Scientist: The target is a cystatin domain-containing protein from Rhododendron: MQGFDVGDIPGYVFVPVRPFVLYCRESLERIEGYAKFALDDYNKRNNTTYQIVKALKANVDVRTYYITFQVKDMAGSGSGSPTLNFQAKVETFQGQETVLFVAPEP

The starting binder is an antibody Fv: VH: QVQLQESGPGLVKPSQTLSLTCTVSAYSIGKYDVWNWIRQHPGKGLEWIGYILGSGSTYYNPSLKSRVTISRDTSKNQFSLKLSSVTAADTAVYYCARHDEPVETLSWGQGTTLTVSS VL: DIQMTQSPSSLSASVGDRVTITCRASQNIYNILAWYQQKPGKVPKPLIYSASSLASGVPSRFSGSGSGTDFTLTISSLQPEDVATYFCHQGYSDTRTFGAGTKLELK

Modelled complex:
């Protein structure tokens, strides 16, 4: 739960976890990539078929990304499938990703 | 430590296509890594040309977009710049650079001087 | 595009002086700002990342401050080896932009 909700941070205040901005294409491609990596891990472990719809927000602490994202359950899928939010914690090191946590948002 | 080295012809005639290659060593080009081309005109500031991600996605400076192509060859661990229809105004030192996440700075190559002259 | 307005364009200072260079972004870039030092004939060298964090190997006389749109690079006590051109750079938007630079010289 920690790291997912940091709020607005004034520029004169130093904090260890900060918003990771999703306004440009490279940052969005990165964050949705990490979210999909985590979701694939969740689907495998839980025998589920969620697909990412979009990233909603992200925060970062050095090399650790805290990602909130919307998914859709493809089991019995159709145009009316409901969406829900997931949270994932993904660590990166030297081009390698590790899923530290992934679950539906409480 | 990632190491970057630019290579290119040094001299190009007006109206030709400038072609530069950046060779990356001590690091394999990753899917989400951001690889930039930047230039500096004689006695002037820095101008960002564009970037390519390891995935192949590109974005270019709008002022240069019609003349720029950035590509990568992951099997050679390289990325390249082509700038078409060059003029004397394209004379500059050209740098390749990696965007270092999460530090948010650039790791720069050594730069290569490109002169456009008759 | 996000414009980075850097001032002054040049300055002269004496060894030991406190030097302040500013950079203003045309819109909020949070703290996604870096400062670079470039000596003649050399590649730019990172000084500050994330607006206020020192890059590796940078002397503690360098500091950065600010967020949002207004940013400052400070040299607390100028040394002869600090003669260089200084650039700010925003990495927030797709189109990266640099400040025009500040040329720092000794009196």
């Amino acid at each position: 739960m920690q790291g997912f909700d940091v709020g607005d941070i004034p520029g004169y205040v130093f904090v260890p976890v900060r918003p990771f901005v999703l306004y440009c294409r490279e940052s969005l491609e990165r964050i949705e990539g990490y979210a999909k990596f985590a979701l694939d891990d969740y689907n495998k472990r839980n025998n589920t078929t969620y697909q990412i719809v979009k990233a909603l927000k992200a925060n970062v602490d050095v090399r650790t990304y805290y990602i909130t994202f919307q998914v859709k359950d493809m089991a019995g899928s159709g145009s009316g499938s409901p969406t829900l939010n997931f949270q994932a914690k993904v660590e990166t090191f030297q081009g390698q990703e590790t899923v530290l946590f992934v679950a539906p948002e409480p | 430590q990632v190491q970057l080295q630019e290579s290119g012809p040094g001299l190009v005639k007006p109206s030709q296509t400038l072609s530069l290659t950046c060779t990356v060593s001590a690091y394999s080009i990753g899917k989400y890594d951001v690889w930039n081309w930047i230039r500096q005109h004689p006695g002037k500031g820095l101008e960002w040309i564009g970037y390519i991600l390891g995935s192949g996605s590109t974005y270019y400076n709008p002022s240069l977009k019609s003349r720029v192509t950035i590509s990568r060859d992951t099997s050679k661990n390289q990325f390249s710049l082509k700038l078409s229809s060059v003029t004397a105004a394209d004379t500059a030192v050209y740098y390749c650079a990696r965007h270092d996440e999460p530090v948010e700075t650039l790791s720069w190559g050594q730069g290569t001087t490109l002169t456009v002259s008759s | 595009d996000i414009q980075m307005t850097q001032s002054p364009s040049s300055l002269s200072a004496s060894v030991g002086d406190r030097v302040t260079i500013t950079c203003r972004a045309s819109q909020n870039i949070y703290n996604i700002l870096a400062w670079y030092q470039q000596k003649p004939g050399k590649v730019p060298k990172p000084l500050i990342y994330s607006a206020s964090s020192l890059a590796s190997g940078v002397p503690s006389r360098f500091s950065g401050s600010g967020s949002g749109t207004d940013f400052t690079l400070t040299i607390s006590s100028l040394q002869p080896e600090d003669v260089a051109t200084y650039f700010c750079h925003q990495g927030y938007s797709d189109t990266r932009t640099f400040g025009a630079g500040t040329k720092l010289e000794l009196k």

Where do they meet?

Colleague: Around the target's helical residues Arg25, Glu26, Glu29, Arg30, Gly33 and Tyr34, and nearby loops and strands. Numbering is sequential along each chain, and residues without a heavy-chain or light-chain label belong to the target. All structures and binding effects here are computed, with no experimental test.

Scientist: The first candidate combines heavy-chain D100N with light-chain G91P and R96F. Of the original residues, only light-chain Arg96 makes a steady contact, a salt bridge to Glu26. True or false: these substitutions would favor binding.

Colleague: False; they are predicted to disfavor it, and no reliable pose emerges. Losing the salt bridge may matter, but the three effects are entangled.

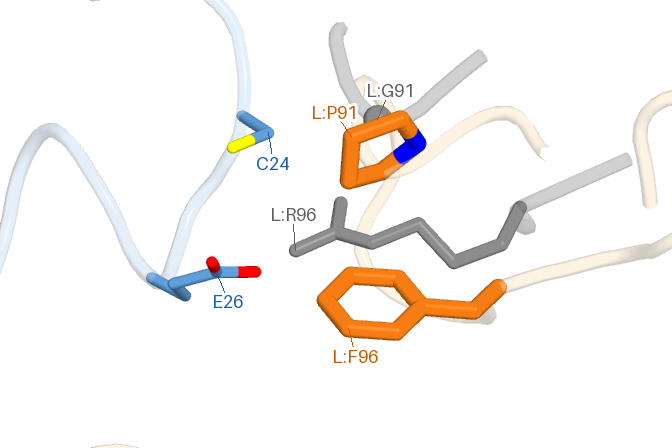
Light-chain R96F and G91P near Cys24 and Glu26, with old side chains gray, new ones orange and target residues blue. The close-ups each come from a single predicted structure, whose polar contacts are dashed; the description keeps to bonds found in a majority of the models.

Scientist: Take heavy-chain Y32W and T58R with light-chain Y30W. Heavy-chain Tyr32 lies against Glu29, Arg30, Gly33 and Tyr34, with a backbone hydrogen bond to Arg30. Heavy-chain Thr58 has no steady partner, and light-chain Tyr30 touches Val21. Would this candidate lose grip?

Colleague: Yes, its predicted grip loosens. The pose is uncertain, so crowding by the larger side chains is only a guess.

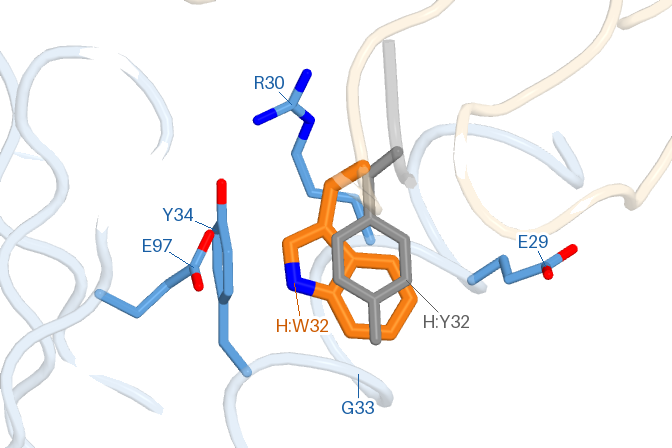
Heavy-chain Y32W with Glu29, Arg30, Gly33 and Tyr34.

Scientist: Heavy-chain Glu101 rests on Phe20 and Arg30, close to the like-charged Glu26. Rate E101P: helps, hurts, or neutral?

Colleague: Neutral, as modelled. Proline keeps both contacts and removes the charge, while heavy-chain Pro102 loses Val62. Gain and loss may cancel.

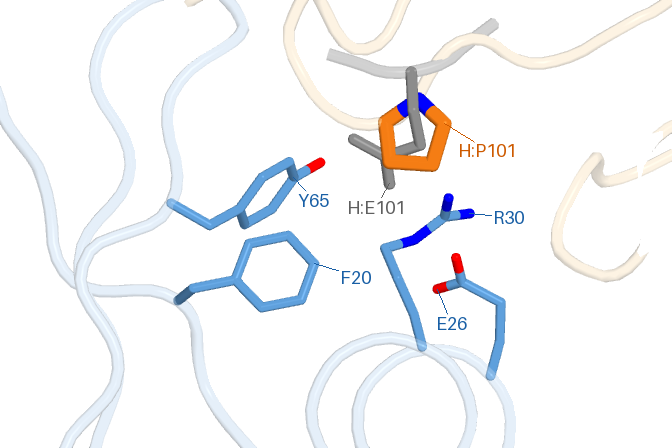
Heavy-chain E101P with Phe20, Glu26, Arg30 and Tyr65.

Scientist: Consider heavy-chain Y32T with light-chain Y92F and R96K. These replace the tyrosine on the helix, the tyrosine touching Val21 and Tyr23, and Glu26's salt-bridge partner. Which direction does affinity move?

Colleague: Predicted affinity stays about level. Threonine keeps the backbone bond and hydrogen-bonds to Tyr34 and Glu97, phenylalanine retains only Val21, and lysine preserves the salt bridge. Heavy-chain Thr58 and His99 gain hydrogen bonds, but light-chain Asp94 loses its salt bridge to Arg25. It looks like an even trade.

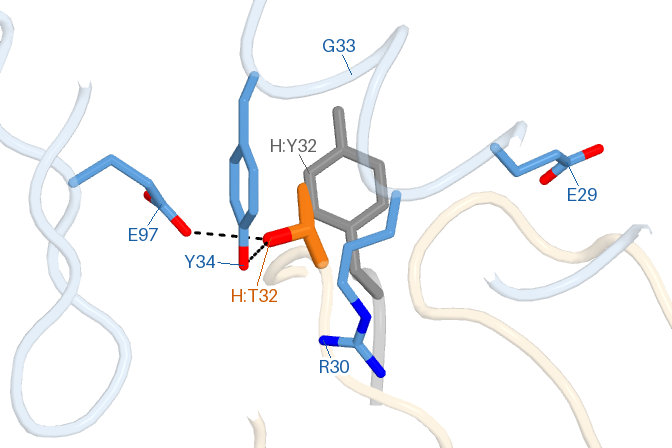
Heavy-chain Y32T with Arg30, Tyr34 and Glu97.

Scientist: At those same positions, does the antibody bind better with heavy-chain Y32S and light-chain Y92F and R96Y?

Colleague: No, it is predicted to bind worse, without a dependable pose. Tyrosine cannot supply the positive charge that lysine does, though the serine could also contribute.

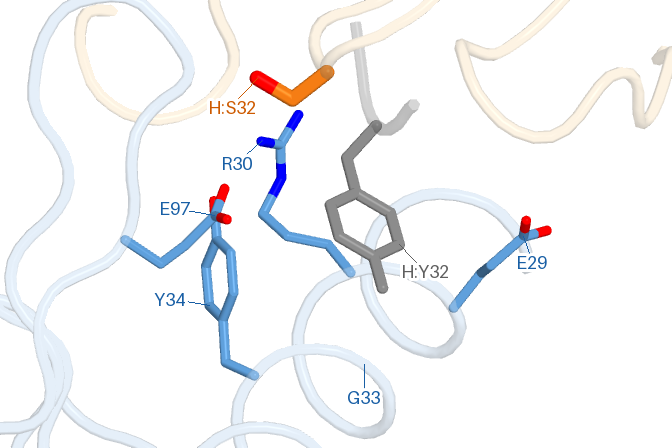
Heavy-chain Y32S laid onto the earlier design's pose, with Arg30, Gly33 and Tyr34.

Scientist: Heavy-chain Ser28 has no steady contact. True or false: relative to the running best, S28T would favor binding.

Colleague: False; predicted binding is essentially unaffected. Threonine only grazes Gln94 and Gly95, probably too lightly to matter.

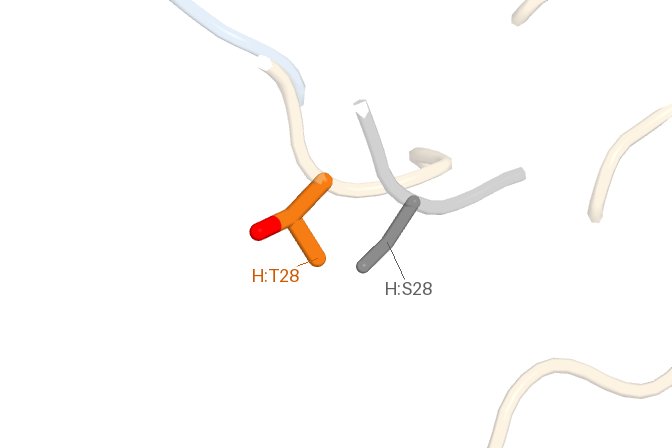
Heavy-chain S28T, with no target residue close enough to draw.

Scientist: Now heavy-chain Y32T, S55K and Y59Q. Besides the tyrosine on the helix, they replace a serine hydrogen-bonded to Glu29 and a tyrosine against Arg25. Would the grip loosen?

Colleague: Yes, according to the prediction, and the pose is unresolved. That threonine is tolerated in another combination, so the other two substitutions are suspects, though neither is isolated.

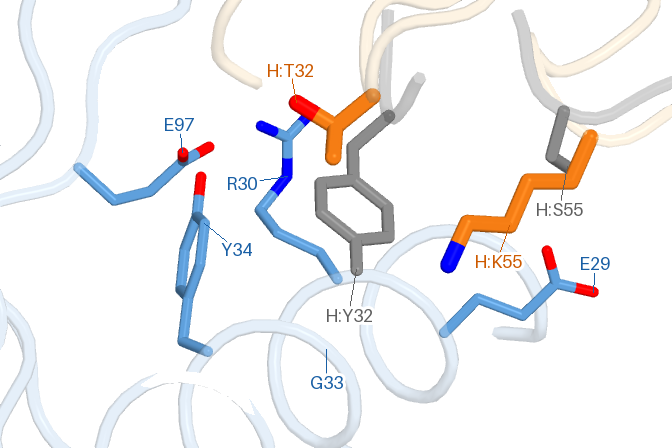
Heavy-chain Y32T and S55K with Glu29, Arg30 and Tyr34.

Scientist: How do you rate heavy-chain Y32E alone, replacing that ring on the helix?

Colleague: It is predicted to hurt. No pose is trustworthy, but glutamate would give up aromatic packing and bring negative charge near Glu97.

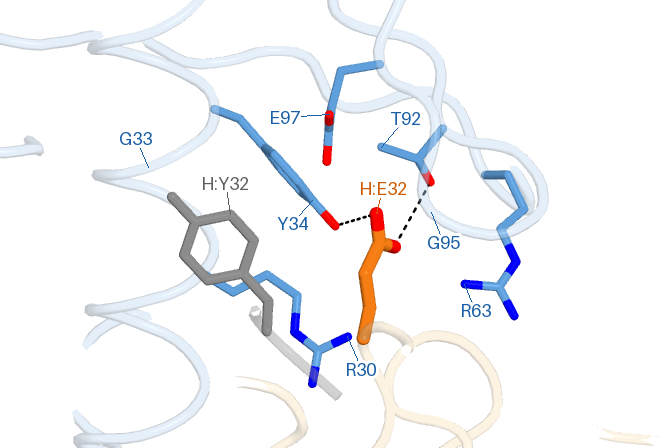
Heavy-chain Y32E with Arg30, Tyr34, Arg63 and Glu97.

Scientist: Take heavy-chain Y32F and S55L with light-chain D94Y. The first two positions contact the helix as before. Light-chain Asp94 touches Cys24 and holds Arg25 by a salt bridge and a hydrogen bond to its backbone. Where does affinity go?

Colleague: Downward, in the prediction, with no convincing pose. Removing polar partners for Glu29 and Arg25 could be costly, but the blame cannot be divided.

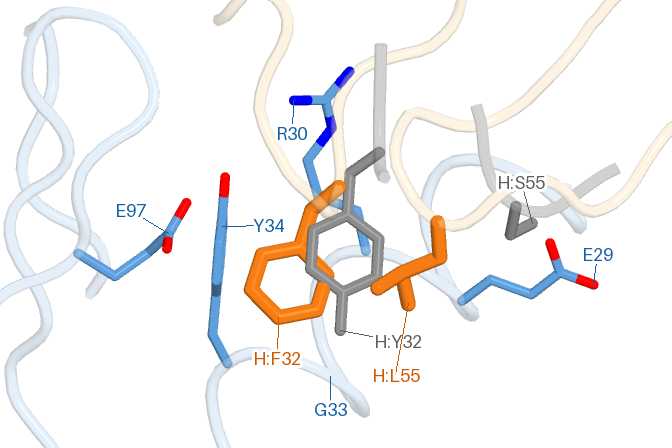
Heavy-chain Y32F and S55L with Glu29, Arg30 and Tyr34.

Scientist: Light-chain Tyr30 sits against Val21. Does Y30D bind better?

Colleague: No, the computed result is about the same. Aspartate merely brushes Tyr23, while heavy-chain Glu101 gains a salt bridge to Arg30 and a hydrogen bond to Tyr65. Either those compensate or the ring contributes little.

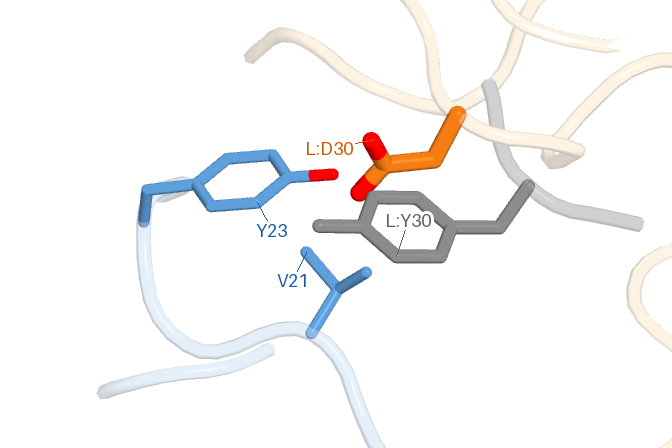
Light-chain Y30D with Val21 and Tyr23.

Scientist: Back to heavy-chain Tyr32 and its helix contacts. True or false: Y32V would favor binding.

Colleague: False; it is expected to disfavor binding, and the model finds no firm pose. Valine has neither tyrosine's broad ring nor threonine's hydroxyl, which may leave it little to hold with.

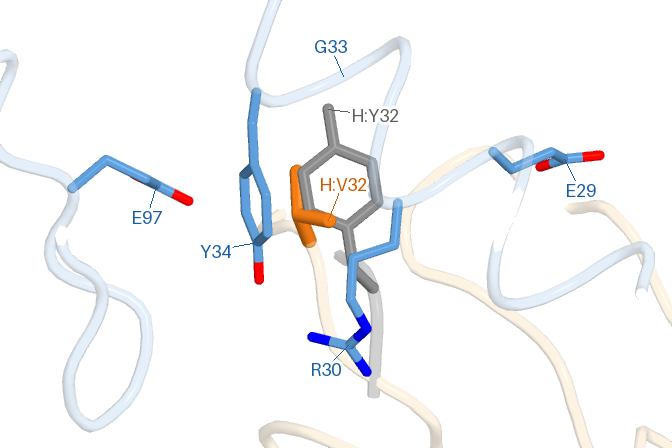
Heavy-chain Y32V with Glu29, Arg30, Gly33 and Tyr34.

Scientist: Would light-chain Y30W alone, changing the ring beside Val21, cost any grip?

Colleague: No, the predicted grip stays about the same, although the pose is too uncertain to assign contacts. Together with the aspartate result, that suggests a tolerant position.

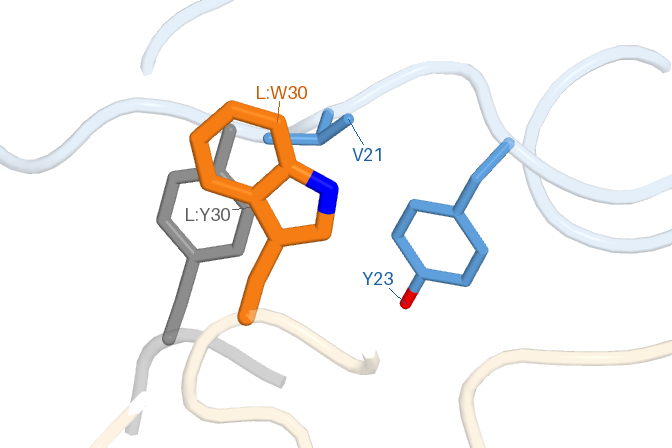
Light-chain Y30W with Val21 and Tyr23.

Scientist: Light-chain Arg96 pairs with Glu26. Does R96F by itself help, hurt, or make no difference?

Colleague: It hurts predicted binding and leaves no credible pose. Both aromatic replacements appear in poorer candidates, whereas lysine is tolerated, so the positive charge probably matters.

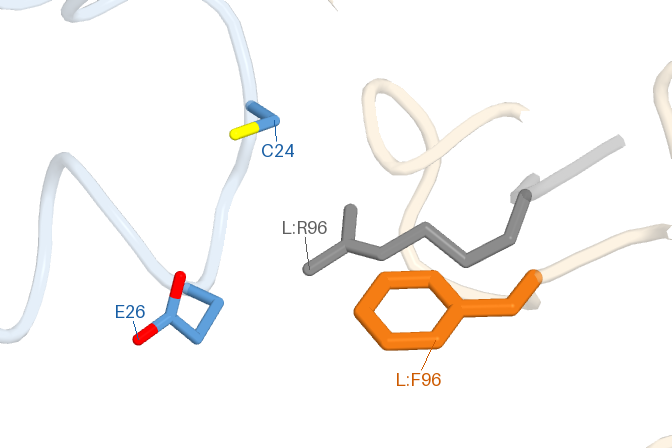
Light-chain R96F with Cys24 and Glu26.

Scientist: Heavy-chain His99, in CDR-H3, makes no steady contact. Which way does affinity move with H99K?

Colleague: Upward, as computed, and this becomes the running best. Lysine lies against Glu26 and gives it a second salt bridge, probably because it is longer and more reliably charged than histidine. Heavy-chain Glu101 also pairs with Arg30, although heavy-chain Glu104 loses its bridge to Arg18.

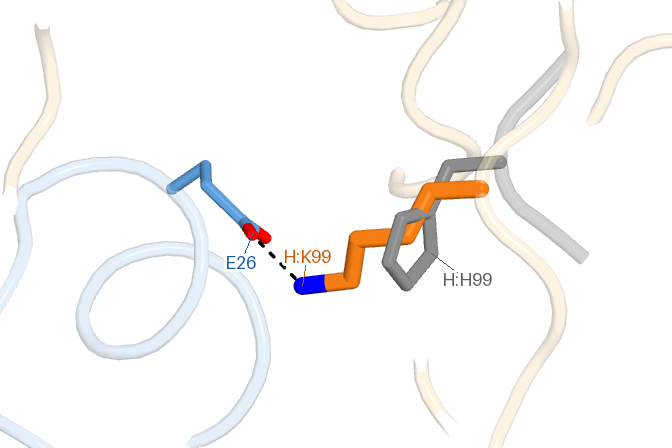
Heavy-chain H99K with Glu26.

Scientist: On that background, add heavy-chain S28T and L106F with light-chain I32R. The serine and leucine lack steady contacts, while the isoleucine touches Val21 and Tyr23. Is binding better?

Colleague: Yes, it is predicted to be better, and all three carry forward. None of the new residues holds a steady target contact, though heavy-chain Pro102 now meets Phe20. The contacts don't really explain the gain, and no single substitution earns the credit.

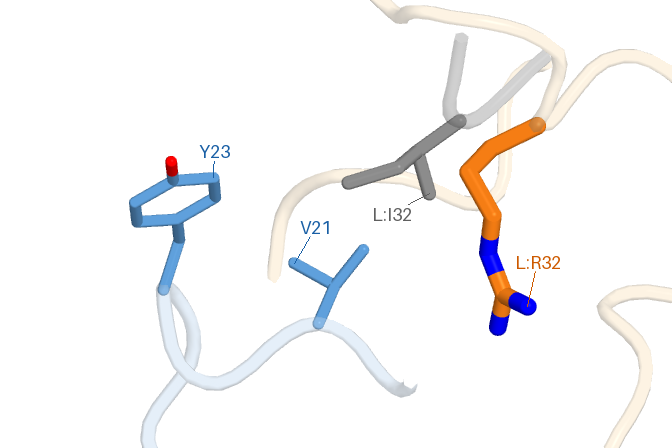
Light-chain I32R with Val21 and Tyr23.

Scientist: Heavy-chain Leu53 rests on Glu26 and Glu29. True or false: relative to the running best, L53F would favor binding.

Colleague: True in the model, so it is kept. Phenylalanine retains both contacts and reaches Arg30, its broad face plausibly covering more of these long side chains. Heavy-chain Tyr32 leaves Glu29 and Arg30 and hydrogen-bonds to the Gly33 backbone. Heavy-chain Tyr27 now touches Gln94 and bonds to the Gly95 backbone.

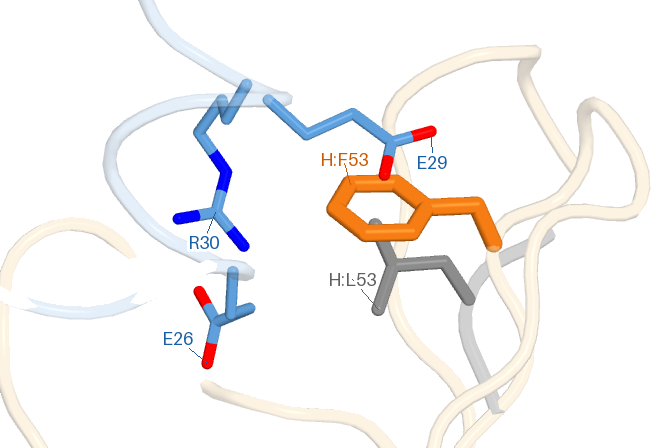
Heavy-chain L53F with Glu26, Glu29 and Arg30.

Scientist: Consider heavy-chain V34P with light-chain Y30E and G91S. The valine touches Glu26, the tyrosine now touches Tyr23, and the glycine has no steady contact. Would this candidate lose grip?

Colleague: Yes, its modelled grip loosens, so it is dropped. Proline still touches Glu26, glutamate hydrogen-bonds to Tyr23, and serine finds no partner. Despite some new contacts, heavy-chain Tyr32 and Glu101 lose their hydrogen bonds to Gly33 and Tyr65. Proline might reshape CDR-H1, but its effect is not isolated.

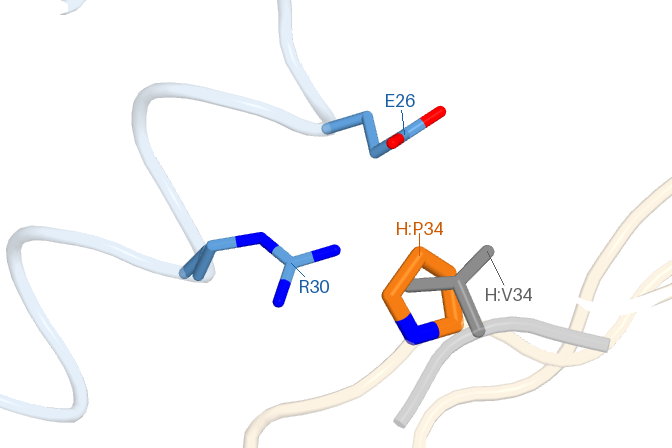
Heavy-chain V34P with Glu26 and Arg30.

Scientist: Which design is best overall?

Colleague: The one carrying heavy-chain S28T, L53F, H99K and L106F with light-chain I32R. It is predicted to bind far better than the start, with a confidently modelled interface.

Its sequence is: VH: QVQLQESGPGLVKPSQTLSLTCTVSAYTIGKYDVWNWIRQHPGKGLEWIGYIFGSGSTYYNPSLKSRVTISRDTSKNQFSLKLSSVTAADTAVYYCARKDEPVETFSWGQGTTLTVSS VL: DIQMTQSPSSLSASVGDRVTITCRASQNIYNRLAWYQQKPGKVPKPLIYSASSLASGVPSRFSGSGSGTDFTLTISSLQPEDVATYFCHQGYSDTRTFGAGTKLELK

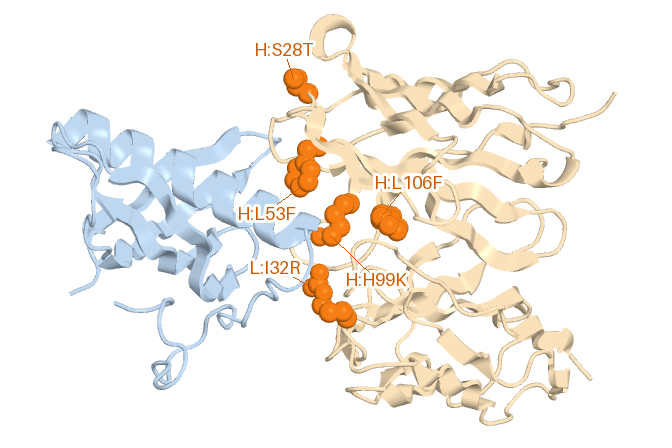
The whole final complex, with the target pale blue, the binder pale orange and side chains that differ from the start as orange spheres.

Scientist: What does this target want from a binder?

Colleague: The predictions favor positive charges around Glu26, from light-chain Arg96 and heavy-chain Lys99, and an aromatic ring at heavy-chain 53 spanning Glu26, Glu29 and Arg30. Heavy-chain 32 suits tyrosine against Gly33 and Tyr34, with threonine tolerated in one combination. The best model also uses polar partners: light-chain Asp94 at the Arg25 and Glu26 backbone, heavy-chain Ser57 at Glu29, and heavy-chain Glu101 at Arg30 and Tyr65. Tyrosines at heavy-chain 27, 51 and 59 and light-chain 92 add packing, while light-chain 30 seems more forgiving.

The predictions argue against an aromatic residue at light-chain 96 and against glutamate or valine at heavy-chain 32. Replacing heavy-chain Ser55, heavy-chain Tyr59 or light-chain Asp94, or putting proline at heavy-chain 34, also warrants caution, though that evidence comes only from combined substitutions.